Target, 7,8-dihydroneopterin aldolase from a Vulcanimicrobiota bacterium (possibly one domain of the protein): MDRITLRGVRAYGRHGYAAAERERRQVFAIDLSAEIDLRGAASSDDLSQTMDYASLHARLVHVVASTSYALLERLAADLLDAVFDDRRVVSAELTLSKPGILDGATPSVTLERFNPRYEAP

Starting binder, a nanobody (VHH): QVQLQESGGGLVQTGGSLRLSCKASGRDLSVRISAWSRQAPGKQREFVASITADRGITYYSGSVKGRFTVSRDNAKETVYLQMNDLKPEDSAVYYCAARVSQTTGGLIIKRSYWGRGTQVTVSS

Residues are numbered sequentially along each chain, without an antibody numbering scheme. The site centers on the target's C-terminal stretch, where strand residues E112, R113 and F114 lead into a loop running from N115 to P121. Strand residues R3, E35, V90, S91 and E93 and the N-terminal M1 complete it. The nanobody meets the strands mainly with its CDRs and the loop with framework residues 44 to 47.

All structures and outcomes here come from computation rather than experiment. Each trial is compared with the baseline, the best design up to that point.

## Trial 1: position 32

R32->Y in CDR1 is computed to be unfavorable. The binder's arginine forms a salt bridge with target E112, which a neutral tyrosine cannot reproduce. The variant has no reliable modelled pose, so its contacts are unknown, and the starting design remains the baseline.

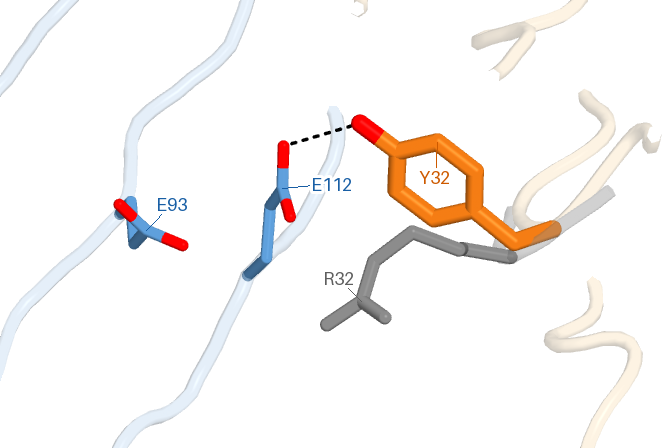
R32->Y near target E93 and E112, with the old side chain in gray, the new one in orange and target residues in blue. In every panel, a dashed line is a polar contact in that particular model; some don't hold up in repeat predictions, and the text doesn't count them.

## Trial 2: position 110

K110->E in CDR3 underperforms in silico and is dropped. The lysine pairs with target E93, so the mutation would replace an attraction with two facing negative charges. That is a plausible cause, although the variant cannot be placed on the target with confidence.

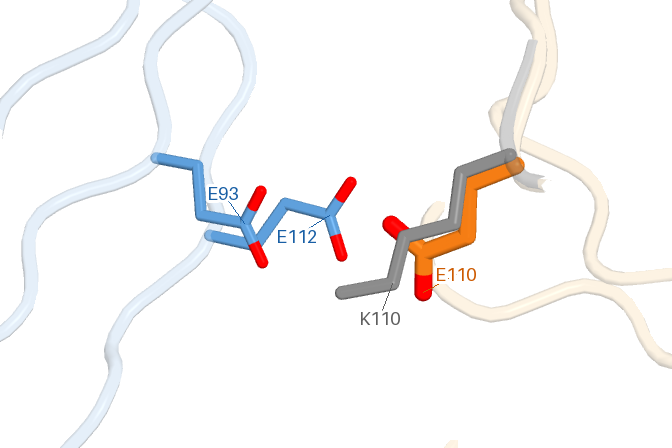
K110->E near target E93 and E112, with the variant laid onto the earlier design's pose.

## Trial 3: position 99

R99->F in CDR3 is predicted to be harmful. The arginine lies against target E112 and forms a salt bridge with it, while also sitting near the like-charged target R3. Phenylalanine removes both the possible repulsion and the attraction. Its pose is uncertain, but the result suggests that the attraction matters more, and R99 stays.

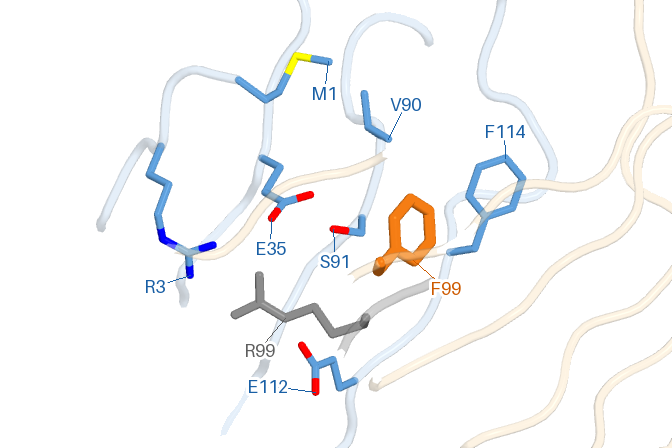
R99->F among target M1, R3, E35, V90, S91, E112 and F114.

## Trial 4: position 32

R32->K is a predicted loss, and no dependable pose emerges. Lysine retains the positive charge that pairs with target E112, so charge alone appears insufficient. Arginine's longer reach and broad hydrogen-bonding guanidinium group may be what this salt bridge requires.

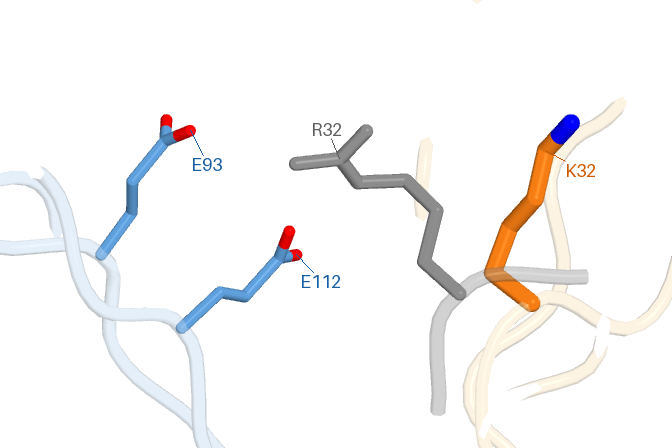
R32->K near target E93 and E112.

## Trial 5: position 32

R32->N also underperforms the baseline in silico, again without a trustworthy pose. Asparagine can donate hydrogen bonds, but it is short and uncharged. Together with the tyrosine and lysine results, this points to a specific preference for arginine opposite target E112.

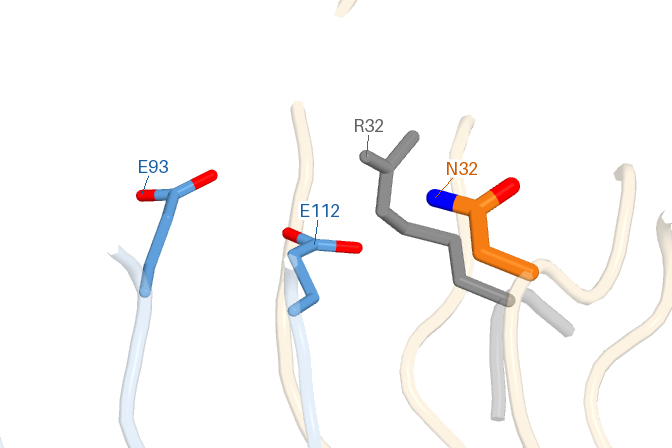
R32->N near target E93 and E112.

## Trial 6: position 97

A97->V in CDR3 is computed to be unfavorable and is discarded. The alanine rests against the ring of target F114. Valine is more hydrophobic but branches right beside the backbone, which may be awkward here. With the variant's placement unresolved, contacts cannot confirm this.

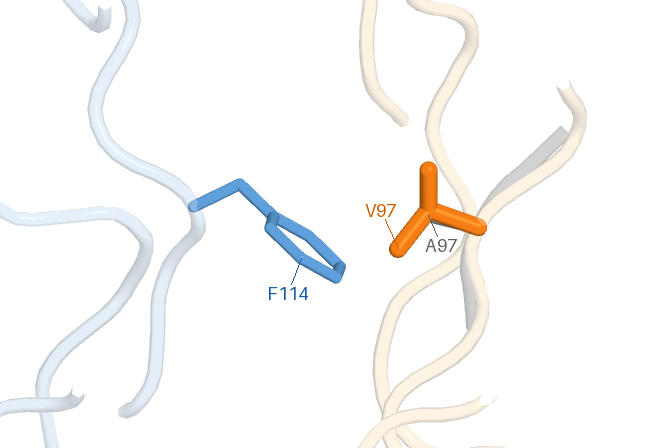
A97->V beside target F114.

## Trial 7: position 35

A35->M in CDR1 gives a large predicted gain and becomes the baseline. Both residues contact target F114, so the partner is unchanged. The long, flexible methionine probably fills space around the aromatic ring that alanine leaves empty, and its sulfur-containing side chain is well suited to aromatic surfaces.

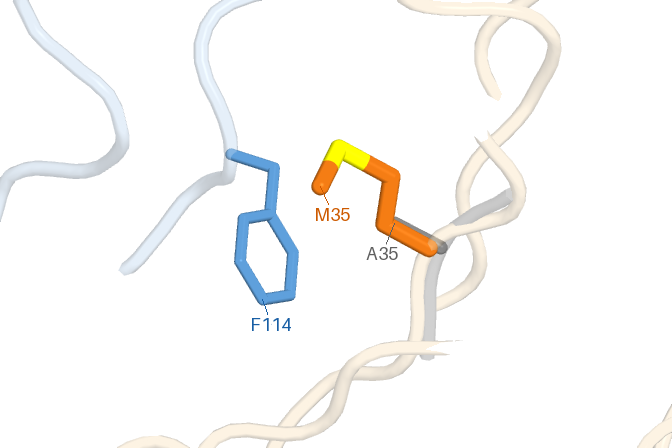
A35->M beside target F114.

## Trial 8: positions 50 and 57

S50->T/I57->V in CDR2 is predicted to be strongly harmful, and neither mutation is kept. Position 50 only grazes target F114, as serine or as threonine. The smaller valine gives up the faint contact of I57 with target R113, and binder F47 no longer lies against target N115. These modest changes do not fully explain so large a loss, and the two mutations cannot be separated.

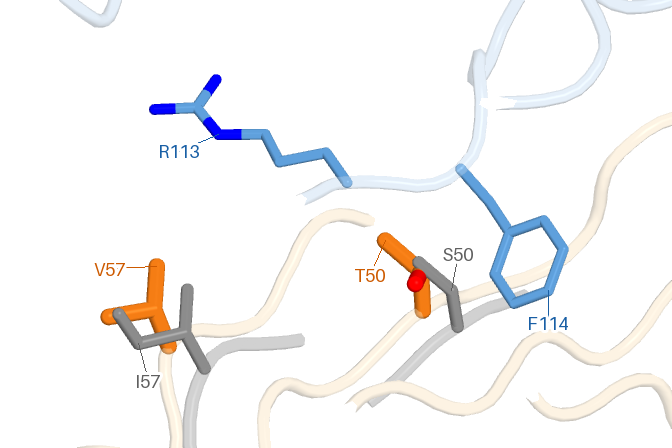
S50->T/I57->V near target R113 and F114.

## Trial 9: position 110

K110->N underperforms the baseline by a wide margin in silico. The salt bridge with target E93 disappears, and asparagine finds no lasting contact in its place. Since both a neutral and an acidic replacement fare worse, the lysine's pairing with E93 appears important in itself. K110 is retained.

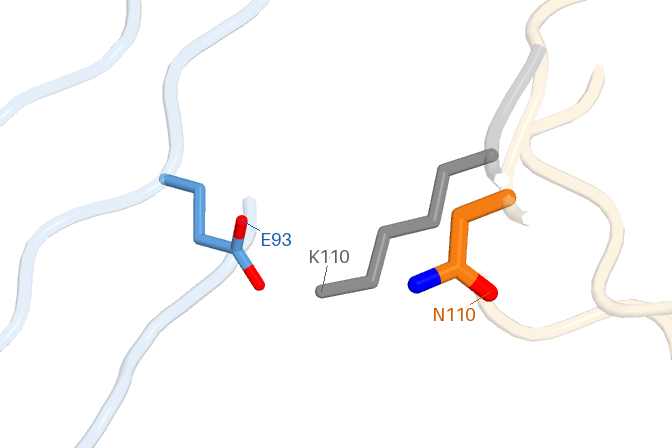
K110->N near target E93.

## Trial 10: position 59

Y59->F in CDR2 is computed to be favorable and joins M35 in the baseline. Tyrosine lies against target R113 and P116 and hydrogen-bonds to R113. Phenylalanine keeps the packing with both but loses that bond. The hydroxyl is apparently dispensable, perhaps because its hydrogen bond does not repay the cost of shedding water.

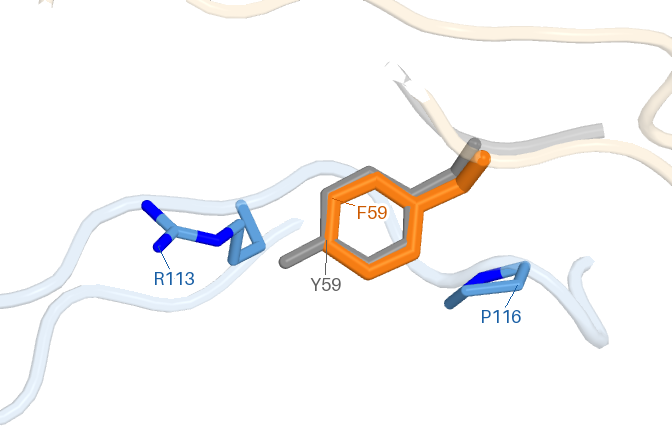
Y59->F beside target R113 and P116.

## Trial 11: position 59

F59->T produces a large predicted loss, so F59 stays. Threonine still touches target P116 but no longer packs against R113. The comparison with tyrosine and phenylalanine suggests that the useful feature is an aromatic ring broad enough to cover both target residues.

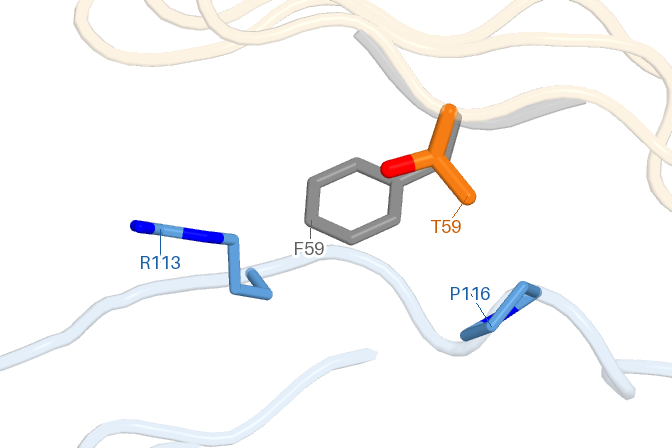
F59->T beside target R113 and P116.

## Trial 12: positions 33 and 97

I33->H/A97->I, spanning CDR1 and CDR3, is computed to be highly unfavorable and is not adopted. Histidine keeps the contacts of I33 with target E112, R113 and F114, and I97 still meets target F114.

The surroundings shift, however. Target E112 loses its salt bridge with binder R99 and gains one with binder K110. Binder F59 leaves target P116, while binder W114 picks up target M1. A polar ring at 33 or a branched side chain at 97 could disturb the fit, but this trial does not distinguish between them.

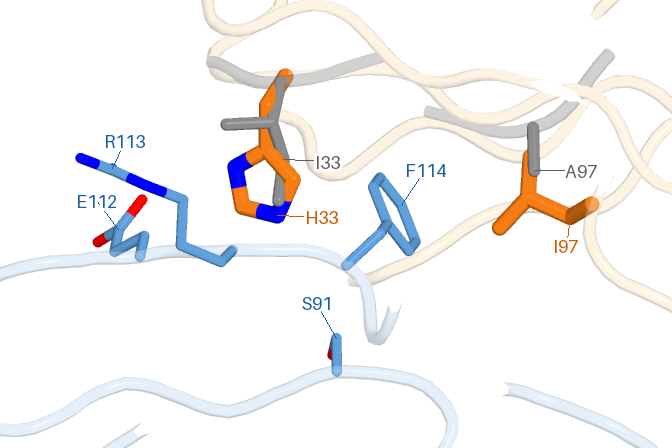
I33->H/A97->I near target S91, E112, R113 and F114.

## Trial 13: position 98

A98->L in CDR3 is predicted to be harmful, and the alanine is kept. Either residue makes only marginal contact with target F114, so the extra bulk adds no evident packing. The contacts do not account for the loss, which may arise within the nanobody itself.

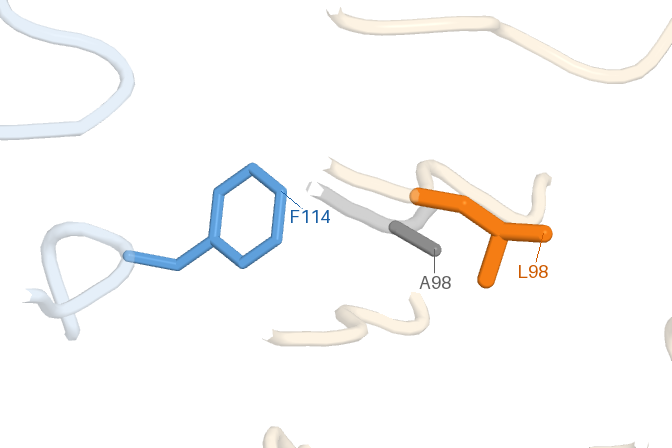
A98->L near target F114.

## Trial 14: positions 33 and 112

I33->M/S112->T, in CDR1 and CDR3, outperforms the baseline in silico, and both mutations carry forward. Methionine preserves the packing against target E112, R113 and F114. Binder T112 keeps the serine's hydrogen bond to target E35 and adds contact with target F114, while binder R99 loses its contact with that ring. The flexibility of methionine and the added methyl group of threonine could each improve the fit, but neither is tested alone.

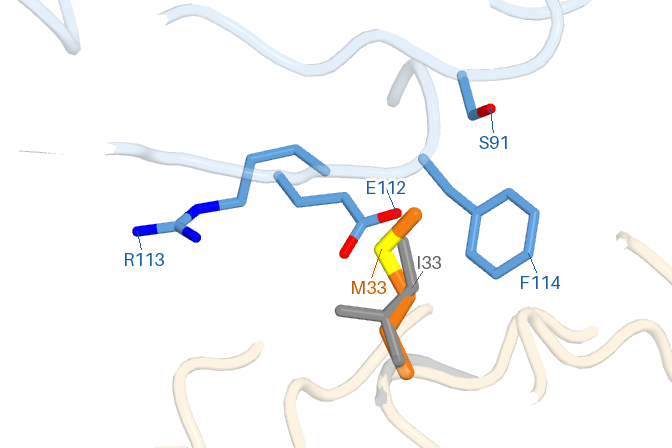
The I33->M mutation beside target S91, E112, R113 and F114.

## Trial 15: position 28

D28->N in CDR1 is predicted to be harmless, with no clear gain, so the baseline is unchanged. Neither residue maintains contact with the target. Removing a negative charge at this position appears to matter little.

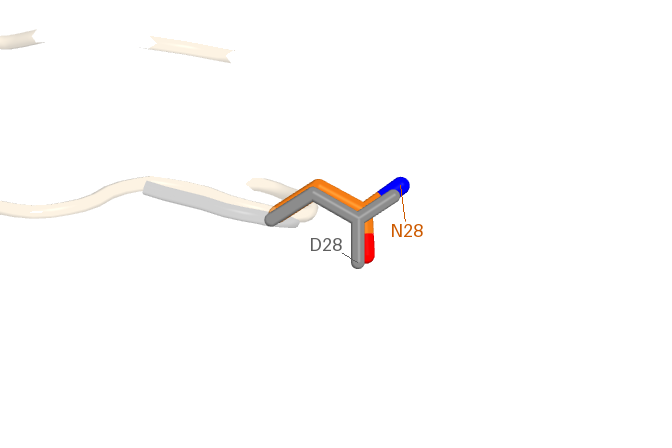
D28->N, with no target residue close enough to be drawn.

## Trial 16: position 33

M33->D is computed to be strongly unfavorable and is rejected. Aspartate still touches target F114, but it loses the packing with target E112 and R113 and brings a negative charge close to E112. Elsewhere, binder K110 gains a salt bridge with target E112, and binder E46 is no longer near the like-charged target E119. Those changes evidently fail to offset the probable repulsion and lost nonpolar surface at position 33.

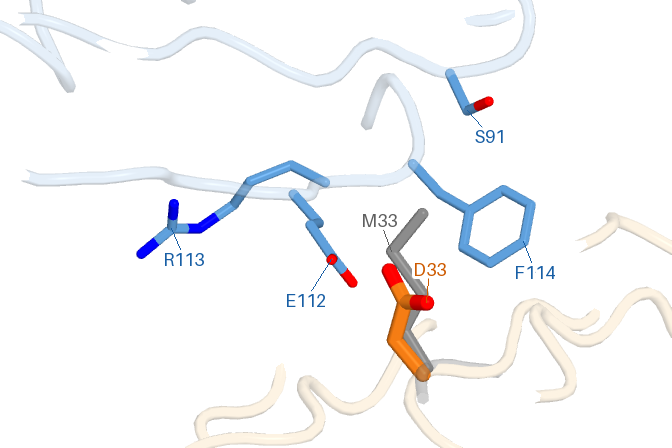
M33->D beside target S91, E112, R113 and F114.

## Trial 17: position 97

A97->W is computed to be about neutral, and A97 stays in the baseline. Tryptophan extends the contact from target F114 to target M1 and V90. Binder R45 also gains a hydrogen bond to target Y118, and binder W114 reaches target M1. In exchange, binder M35 loses target Y118, and binder W114 loses target V90 and Y118.

The large ring seems to redistribute packing without improving it. Size alone therefore does not explain the losses with valine and isoleucine here. Their branching near the backbone might, although those trials use different baselines and isoleucine comes with a second mutation.

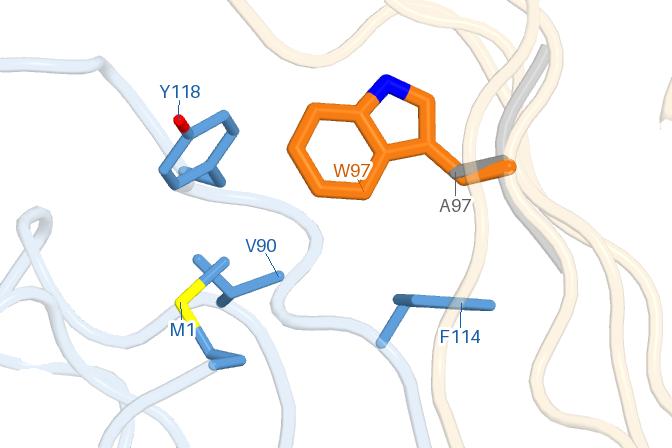
A97->W among target M1, V90, F114 and Y118.

## Trial 18: position 107

L107->G in CDR3 makes no appreciable difference in silico and is not carried forward. Neither leucine nor glycine has a persistent contact with the target, consistent with a position that contributes little to the interface.

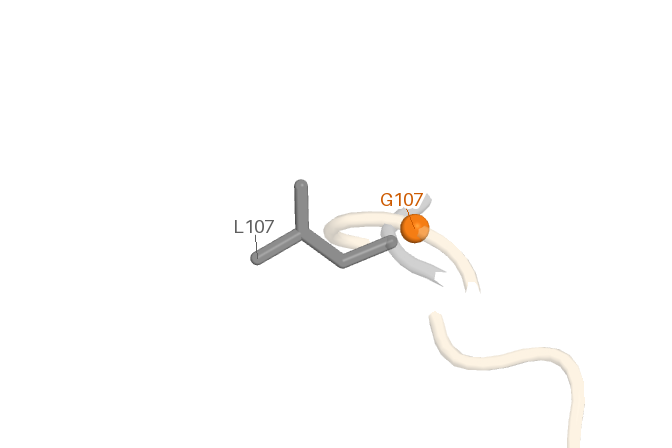
L107->G, with no target residue close enough to be drawn.

## Best design

The best design comes from trial 14 and carries I33->M/A35->M/Y59->F/S112->T. It far outperforms the starting nanobody in silico, and its interface is predicted with confidence.

Final sequence: QVQLQESGGGLVQTGGSLRLSCKASGRDLSVRMSMWSRQAPGKQREFVASITADRGITFYSGSVKGRFTVSRDNAKETVYLQMNDLKPEDSAVYYCAARVSQTTGGLIIKRTYWGRGTQVTVSS

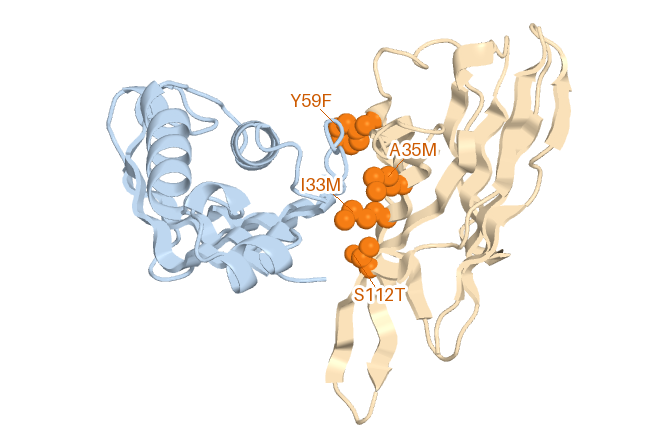
The whole final complex, with the target in pale blue, the binder in pale orange and side chains that differ from the start as orange spheres.

## What the target wants from a binder

The predictions favor close, mainly nonpolar packing around target F114, supplied by binder M33, M35, A97 and T112. Methionine at 35 is the clearest single gain. M33 and T112 are supported only as a pair, with threonine also providing the hydroxyl that bonds to target E35. At binder position 59, an aromatic ring is favored over target R113 and P116, and phenylalanine is preferred to tyrosine.

The target's acidic residues call for long, positively charged partners. In the final model, binder R32 pairs with target E112, R99 with target E112 and E35, and K110 with target E93. Binder framework residues Q44, R45 and F47 hold the target's C-terminal loop, partly through hydrogen bonds to the backbone of Y118 and A120, and binder W114 covers target V90 and Y118. These framework positions are not varied, so their side-chain preferences remain untested.

The predictions argue against replacing binder R32, R99 or K110, even with lysine in the case of R32. They also disfavor an acid at 33, threonine at 59, leucine at 98, the S50->T/I57->V pair and, more tentatively, valine or isoleucine at 97. Binder positions 28 and 107 tolerate the mutations tried but offer no predicted gain.